Client: A phenylalanine stands out in a loop near the start of my target, a cystatin domain-containing protein.

The target sequence is: MSLFVGGWSKFRAVEEEDLKVFNEAVGMLKGVDYKPLIVSTQVVAGTNFKFICNATSVTNPPHNYLAEIIVFKPLPCDEHNATITSINIIK

The starting nanobody is: QLQLVESGGGLVQAGGSLRLSCTASGSTDYMGWFRQGPGKEREFVASIIVSSGSTYYVDSVKGRFTISRDNAKNTLYLQMNSLKSEDTAVYYCAAMILRGSDIELHWGKGTRVTVSS

Modelled complex:
């Protein structure tokens, strides 16, 4: 018996609930400051979030670019934190 | 195929102002400015989400640069005030078209800004 996975939503502006998930997964990363701009979601056993972010490296000089971050948020009953699945630079 | 045409670059003295324009040949969902200084990698400058009008800026330009858009003309602007020599770069317009969960990223050819002492 296979799990049915929903499709990815259309991109939309990041809203307050999306920021909570983003910060839970990404908030303690060092070396780059990410500012999420738009998000797409996919229903799985939980929720996948695809964030498109402005990224600023914590370097001297700093580097600024766009990045895609995939975050998985488990179902509330699982009581696990959202986690990063991938980070990719958008070229 | 989306076309992006930048204009407004030039030579300006430090402390001066320039306004960059970027006209898109069609609808876009996100637009922004990037720049590439001599010997440097391309870097983000400012962006705007078309639907909401929300804007974002790199720290080094906050308070000096203002991004705006004329939705009727599909034209993005960057007002650059209090220009500094470190703002010298080729400025590129970028646009994203959202195709469901995919992104089409488009770049302009760039417009050169030179800030002299």
């Amino acid at each position: 018996m296979s799990l049915f996975v929903g499709g990815w939503s259309k991109f939309r502006a990041v809203e307050e609930e999306d920021l909570k998930v983003f910060n839970e997964a990404v908030g303690m990363l060092k070396g780059v400051d990410y500012k999420p701009l738009i998000v797409s979601t996919q229903v799985v056993a939980g929720t996948n979030f695809k964030f498109i972010c402005n990224a600023t490296s914590v370097t001297n000089p700093p580097h600024n670019y766009l990045a895609e971050i995939i975050v998985f948020k488990p179902l509330p009953c699982d009581e696990h934190n959202a986690t990063i699945t991938s980070i990719n630079i958008i070229k | 195929q989306l076309q992006l045409v930048e204009s407004g670059g030039g030579l300006v003295q430090a402390g001066g102002s320039l306004r960059l324009s970027c006209t898109a040949s069609g609808s876009t969902d996100y637009m922004g400015w990037f720049r590439q200084g001599p010997g440097k990698e391309r870097e983000f400058v400012a962006s705007i989400i078309v639907s909401s009008g929300s804007t974002y800026y790199v720290d080094s330009v906050k308070g000096r640069f203002t991004i705006s858009r004329d939705n009727a003309k599909n034209t993005l602007y960057l007002q650059m005030n209090s220009l500094k020599s470190e703002d010298t770069a080729v400025y590129y317009c970028a646009a994203m078209i959202l195709r469901g969960s995919d992104i089409e990223l488009h770049w302009g050819k760039g417009t050169r800004v030179t800030v002299s002492s």

That residue is F11, numbering sequentially along each chain rather than by an antibody scheme. How are the mutants judged?

Consultant: Every verdict on binding comes from a computed score for a modelled interface, so neither structures nor outcomes are measured. Edits are always in the binder, and the residues they touch are the target's.

Client: What about D29L+M96L, in CDR1 and CDR3?

Consultant: The starting design has no reliable placement, so the old contacts are unknown. The mutant is superior by the score and becomes the current lead. L29 rests against target F11 and I38, and L96 against L66. Removing a charge beside hydrophobic residues plausibly helps, though either edit could be responsible.

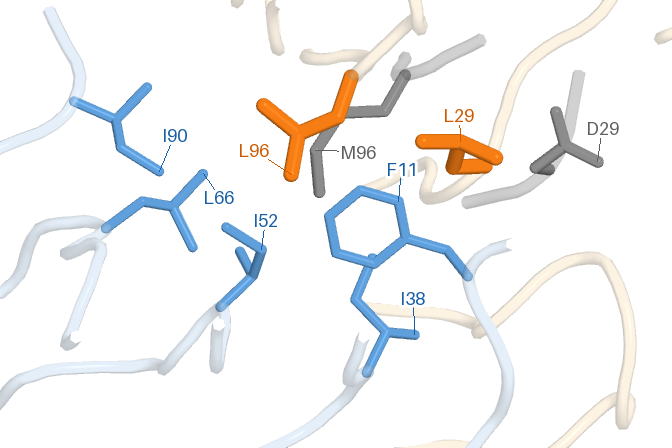
D29L and M96L near target F11, I38 and L66, with old side chains gray, new ones orange and target residues blue. Only one of the repeated predictions is pictured each time, with dashes for its possible hydrogen bonds; only those that persist from model to model count as bonds in the text.

Client: And adding Y30F+D102P?

Consultant: Y30 touches target L37 and L66, while D102 in CDR3 has no stable partner. The pair is expected to help and is carried forward. F30 adds I38, and P102 meets N88. Binder framework residue F44 gains Y65, L66 and a backbone hydrogen bond with N64, while binder E41 and L96 lose packing. Shedding a hydroxyl and stiffening the loop may both contribute.

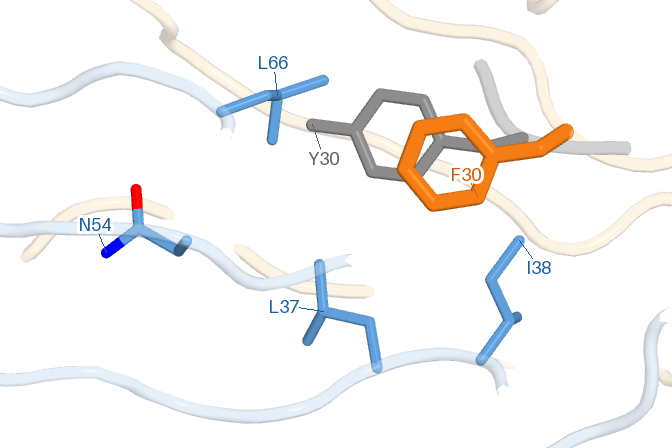
Y30F beside target L37, I38, N54 and L66.

Client: How does S47F+L98Y fare?

Consultant: S47, at the edge of CDR2, grazes target L37, and L98 in CDR3 lies against F11. By the score, this is far inferior to the current lead. F47 reaches L37, I38 and L66, but Y98 leaves F11, binder F30 loses L37, and binder Y56 loses its packing against N54. The added rings may displace their neighbours.

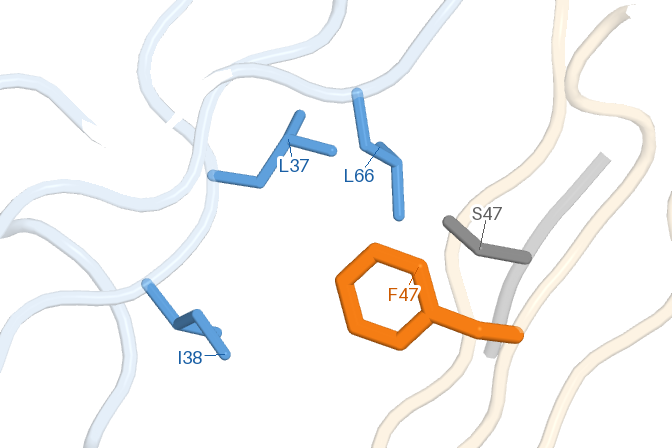
S47F with target L37, I38 and L66.

Client: What happens with F30Y+I103D?

Consultant: F30 contacts target L37, I38 and L66. I103 in CDR3 touches F11 and I52, and its backbone hydrogen-bonds to E68. These edits are expected to hurt badly. Y30 loses I38, and D103 trades those contacts for a negative charge near E68. Repulsion is a likely contributor, although the aspartate is not tested alone.

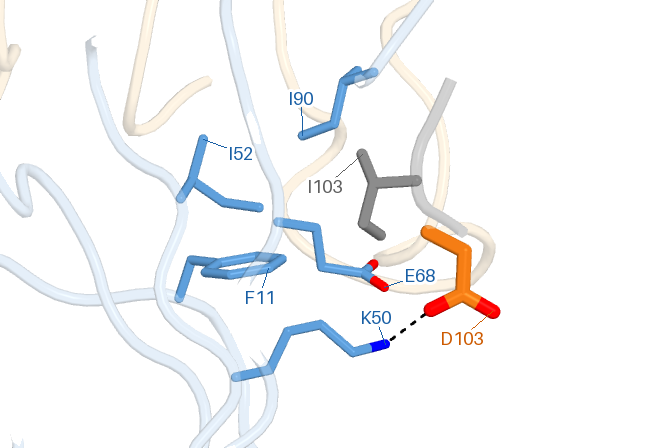
I103D among target F11, I52 and E68.

Client: What does P102Q do by itself?

Consultant: P102 sits against target N88. Glutamine is far inferior by the score, and the binder can no longer be placed reliably. Proline restricts the backbone, so it may hold CDR3 in a shape that fits this surface.

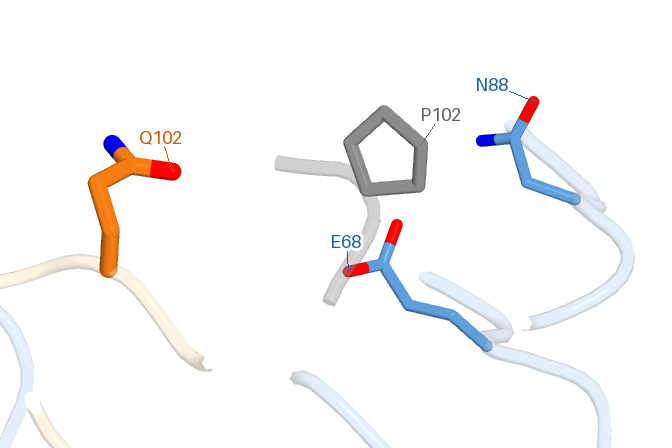
P102Q, overlaid on the earlier design's pose, near target E68 and N88.

Client: How about F30M+Y56Q?

Consultant: F30 covers target L37, I38 and L66. Y56, just past CDR2, lies against K35, L37 and N54 and hydrogen-bonds to N54. The prediction is that this hurts greatly. No dependable pose emerges, perhaps because flexible chains replace two broad, rigid rings.

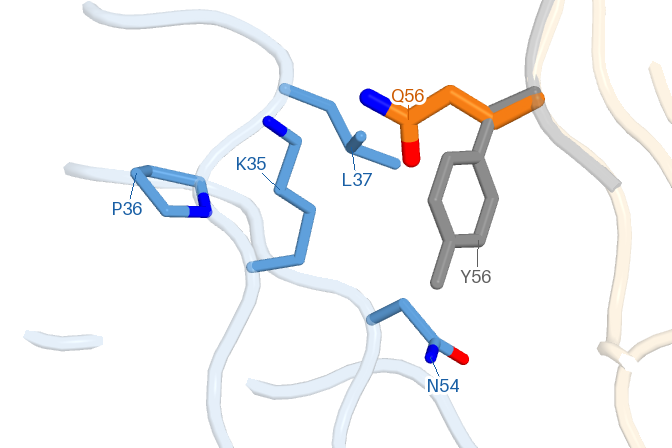
Y56Q, overlaid on the earlier design's pose, near target K35, L37 and N54.

Client: And L29I+P102K?

Consultant: L29 touches target F11, and P102 touches N88. The score rates this mutant far inferior. I29 still reaches F11, but K102 finds no lasting partner, and the backbone hydrogen bonds from binder I103 to E68 and binder L105 to K91 disappear. That fits the idea of proline organizing the loop.

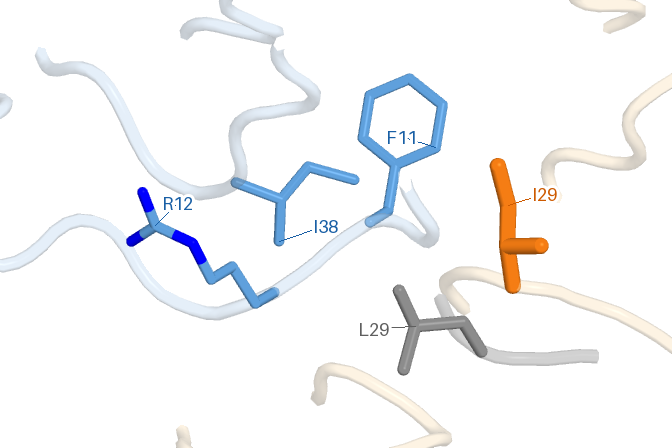
L29I beside target F11, R12 and I38.

Client: What comes of I103K+E104I?

Consultant: I103 has its contacts with target F11, I52 and E68, while E104 only brushes I90 and K91. Together the edits are expected to hurt severely, and no trustworthy placement remains. Lysine could in principle pair with E68, but it may suit the hydrophobic neighbours poorly. The effect of E104I cannot be separated out.

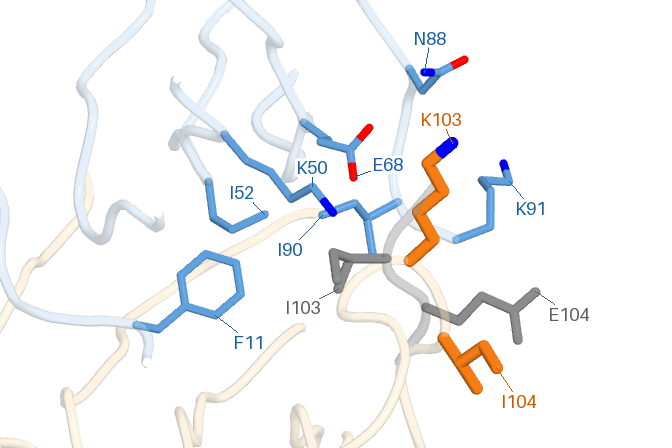
I103K and E104I with target F11, I52, E68, I90 and K91.

Client: What about S47T+I103P?

Consultant: S47 skims target L37, and I103 touches F11 and I52 while bonding to E68. The mutant is about level by the score, so the current lead stays. T47 remains marginal. P103 lacks a backbone NH and loses the hydrogen bond, but nestles against I52, E68 and I90, and binder P102 also reaches E68. The new packing may offset the loss.

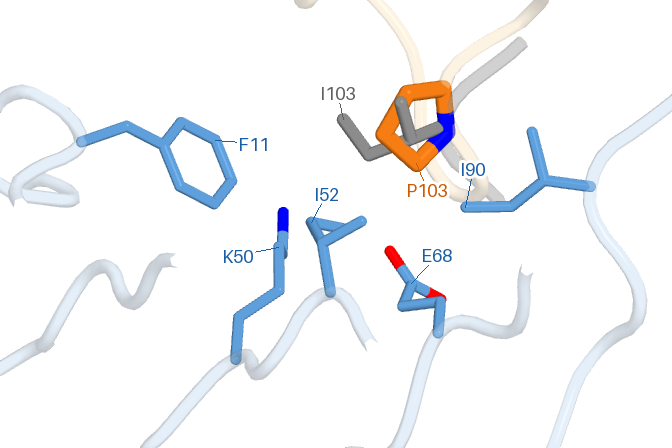
I103P among target F11, I52, E68 and I90.

Client: Where does L29M+S47V land?

Consultant: L29 leans on target F11, and S47 hardly reaches L37. This pair lands far inferior by the score, without a reliable pose. Both edits look chemically modest, and the contacts do not explain the drop.

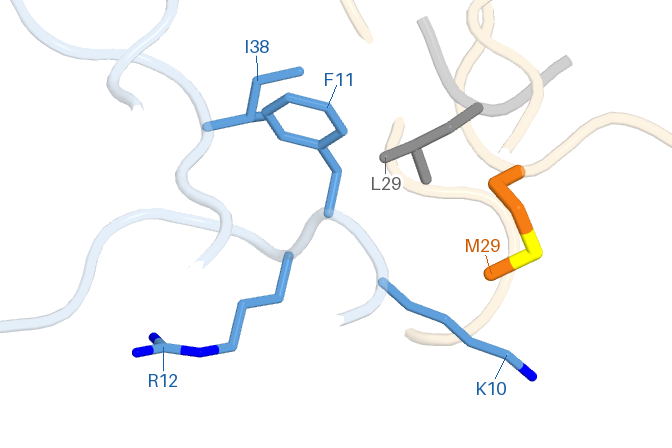
L29M near target F11, R12 and I38.

Client: And F30M+Y56T?

Consultant: F30 meets target L37, I38 and L66, and Y56 meets K35, L37 and N54. Replacing them is expected to hurt a great deal. M30 retains only I38, T56 retains only L37, and binder F44 loses Y65, L66 and its bond to N64. Smaller side chains seem unable to fill the same space.

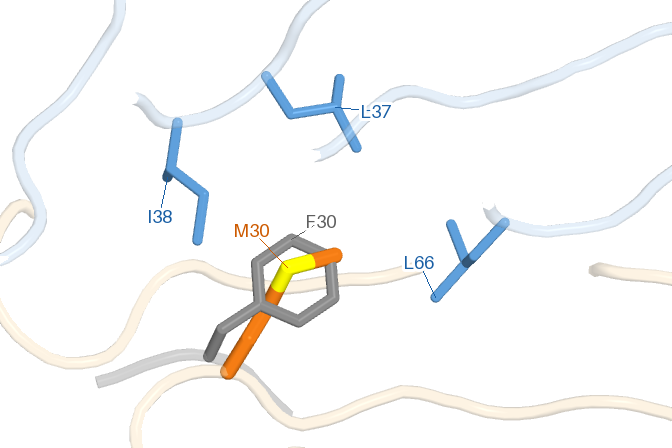
F30M beside target L37, I38 and L66.

Client: What does I49L do, in CDR2?

Consultant: I49 contacts target A13 and I38. Leucine is far superior by the score, and this mutant becomes the current lead. L49 keeps both partners and adds R12, while target L37 passes from binder F30 to F44. The two side chains are equal in size, so shape is the likely reason: branching farther from the backbone may fit this target loop better.

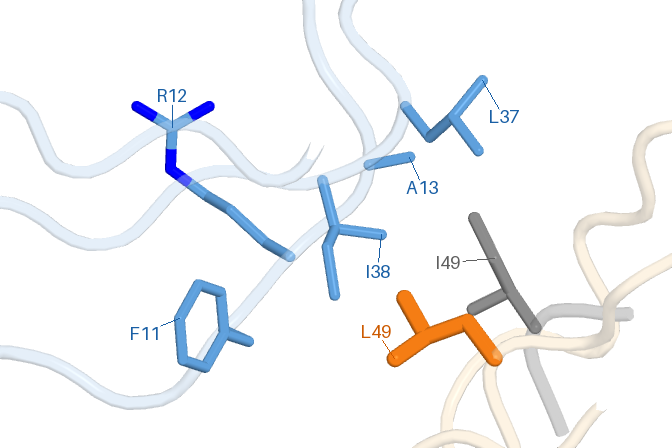
I49L with target R12, A13, L37 and I38.

Client: From there, how is S101D+P102D?

Consultant: S101 has no consistent partner, and P102 rests on target N88. The edits are expected to hurt substantially. D101 reaches W8 and makes a backbone hydrogen bond to K50, but D102 leaves N88, and the backbone bonds to target E68 and K91 vanish. Losing proline may again loosen CDR3.

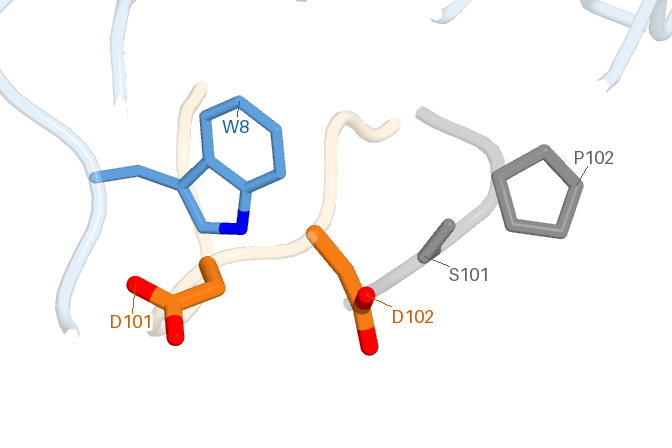
S101D and P102D near target W8, with the old binder overlaid on the new pose.

Client: What about F30I+L49Y?

Consultant: F30 now touches target I38, and L49 touches R12, A13 and I38. The result is far inferior by the score, with no credible placement. Tyrosine may be too bulky at 49, though losing the ring at 30 could matter too.

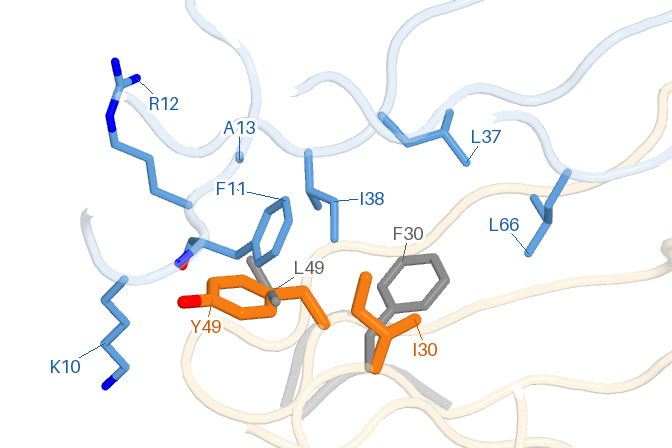
F30I and L49Y, overlaid on the earlier design's pose, near target R12, A13 and I38.

Client: And L49D alone?

Consultant: L49 lies against target R12, A13 and I38. Aspartate is expected to hurt heavily, and the pose becomes uncertain. Any attraction to R12 apparently fails to repay the loss of nonpolar packing and the cost of burying a charge.

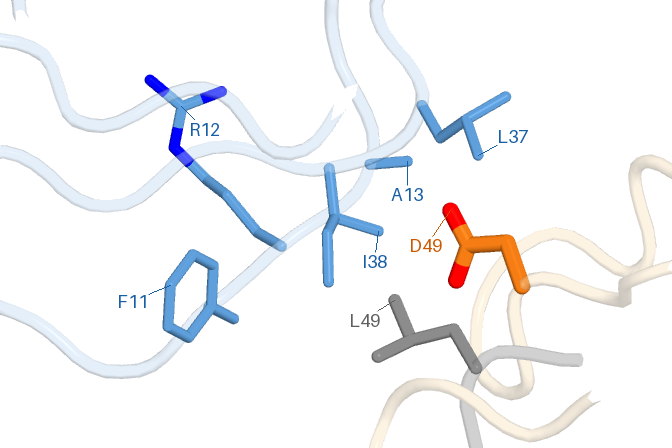
L49D beside target R12, A13 and I38.

Client: How does L29T compare?

Consultant: L29 contacts target F11. The score is essentially unchanged, and the current lead keeps leucine. T29 has no persistent contact, while binder I103 gains K50. The contact between position 29 and F11 therefore looks dispensable in this design.

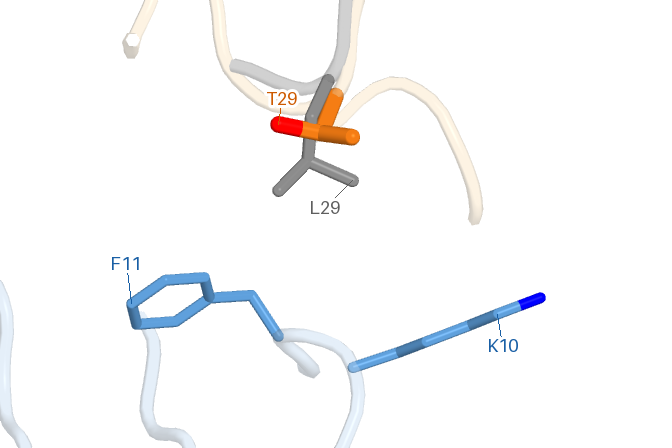
L29T near target K10 and F11.

Client: What happens with Y56K+I103L?

Consultant: Y56 engages target K35, L37 and N54, while I103 touches F11 and bonds to E68. By the score, the mutant is greatly inferior. K56 keeps only L37, L103 touches only I52, and binder F44 loses N64 and Y65, despite some new contacts elsewhere. Lysine near target K35 may be unfavorable, but neither edit is isolated.

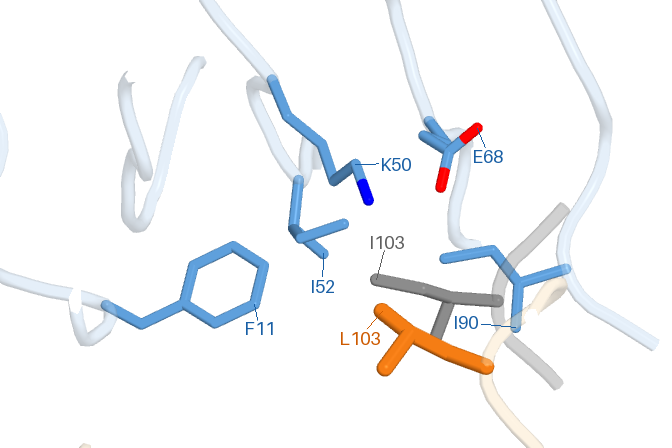
I103L among target F11, I52 and E68.

Client: And L96Q?

Consultant: L96 makes only glancing contact with target I38, I52 and I90. The edit is expected to hurt markedly. Q96 meets L37, and the binder adopts a different pose. Leucine may support the shape of CDR3 or suit these hydrophobic surroundings in a way a polar amide cannot.

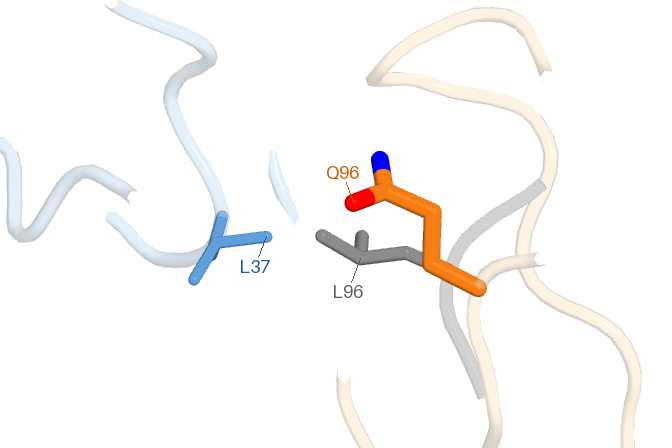
L96Q near target L37, with the old binder overlaid on the new pose.

Client: What about L49D+S101D?

Consultant: L49 sits against target R12, A13 and I38, and S101 has no regular contact. This mutant is far inferior by the score and cannot be placed with confidence. L49D does the same alone, so it probably suffices to explain the result.

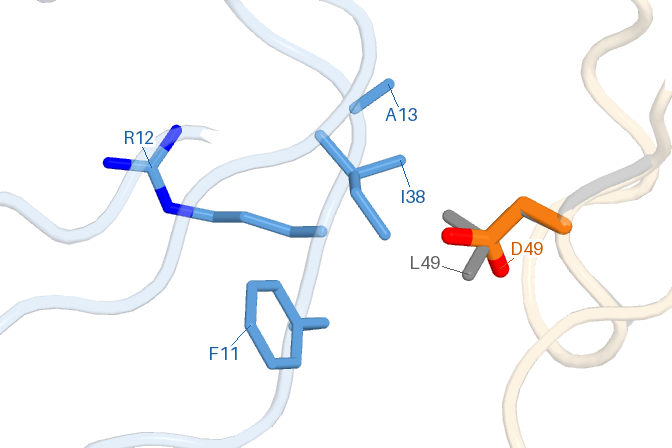
L49D, overlaid on the earlier design's pose, near target R12, A13 and I38.

Client: Which design is best overall?

Consultant: It is D29L+Y30F+I49L+M96L+D102P, which is far superior to the start by the score and has a confidently predicted interface.

Its sequence is: QLQLVESGGGLVQAGGSLRLSCTASGSTLFMGWFRQGPGKEREFVASILVSSGSTYYVDSVKGRFTISRDNAKNTLYLQMNSLKSEDTAVYYCAALILRGSPIELHWGKGTRVTVSS

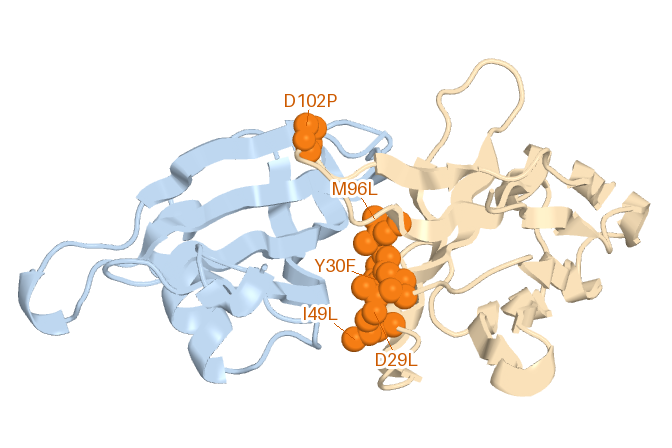
The whole final complex, with the target pale blue, the binder pale orange and side chains that differ from the start as orange spheres.

Client: So what does this target want from a binder?

Consultant: The predictions favor well-fitted hydrophobic side chains bordered by hydrogen bonds. Single edits give the clearest support for leucine at binder position 49, against target R12, A13 and I38, for proline at 102, against N88, and for leucine at 96, despite its light contact. Paired edits suggest keeping aromatic F30 against I38 and Y56 against K35, L37 and N54.

Binder L29, L98 and I103 surround target F11, although 29 tolerates threonine and 103 tolerates proline alongside S47T. Binder F44 spans target L37, N54 and N64 through L66. Backbone hydrogen bonds link binder F44, I103 and L105 to target N64, E68 and K91 respectively, though no edit tests F44 or L105.

The predictions disfavor aspartate at 49, glutamine at 96 and loss of the proline at 102. With less certainty, because those edits come in pairs, they also argue against charges at 56 or 103 and against giving up the rings at 30 and 56.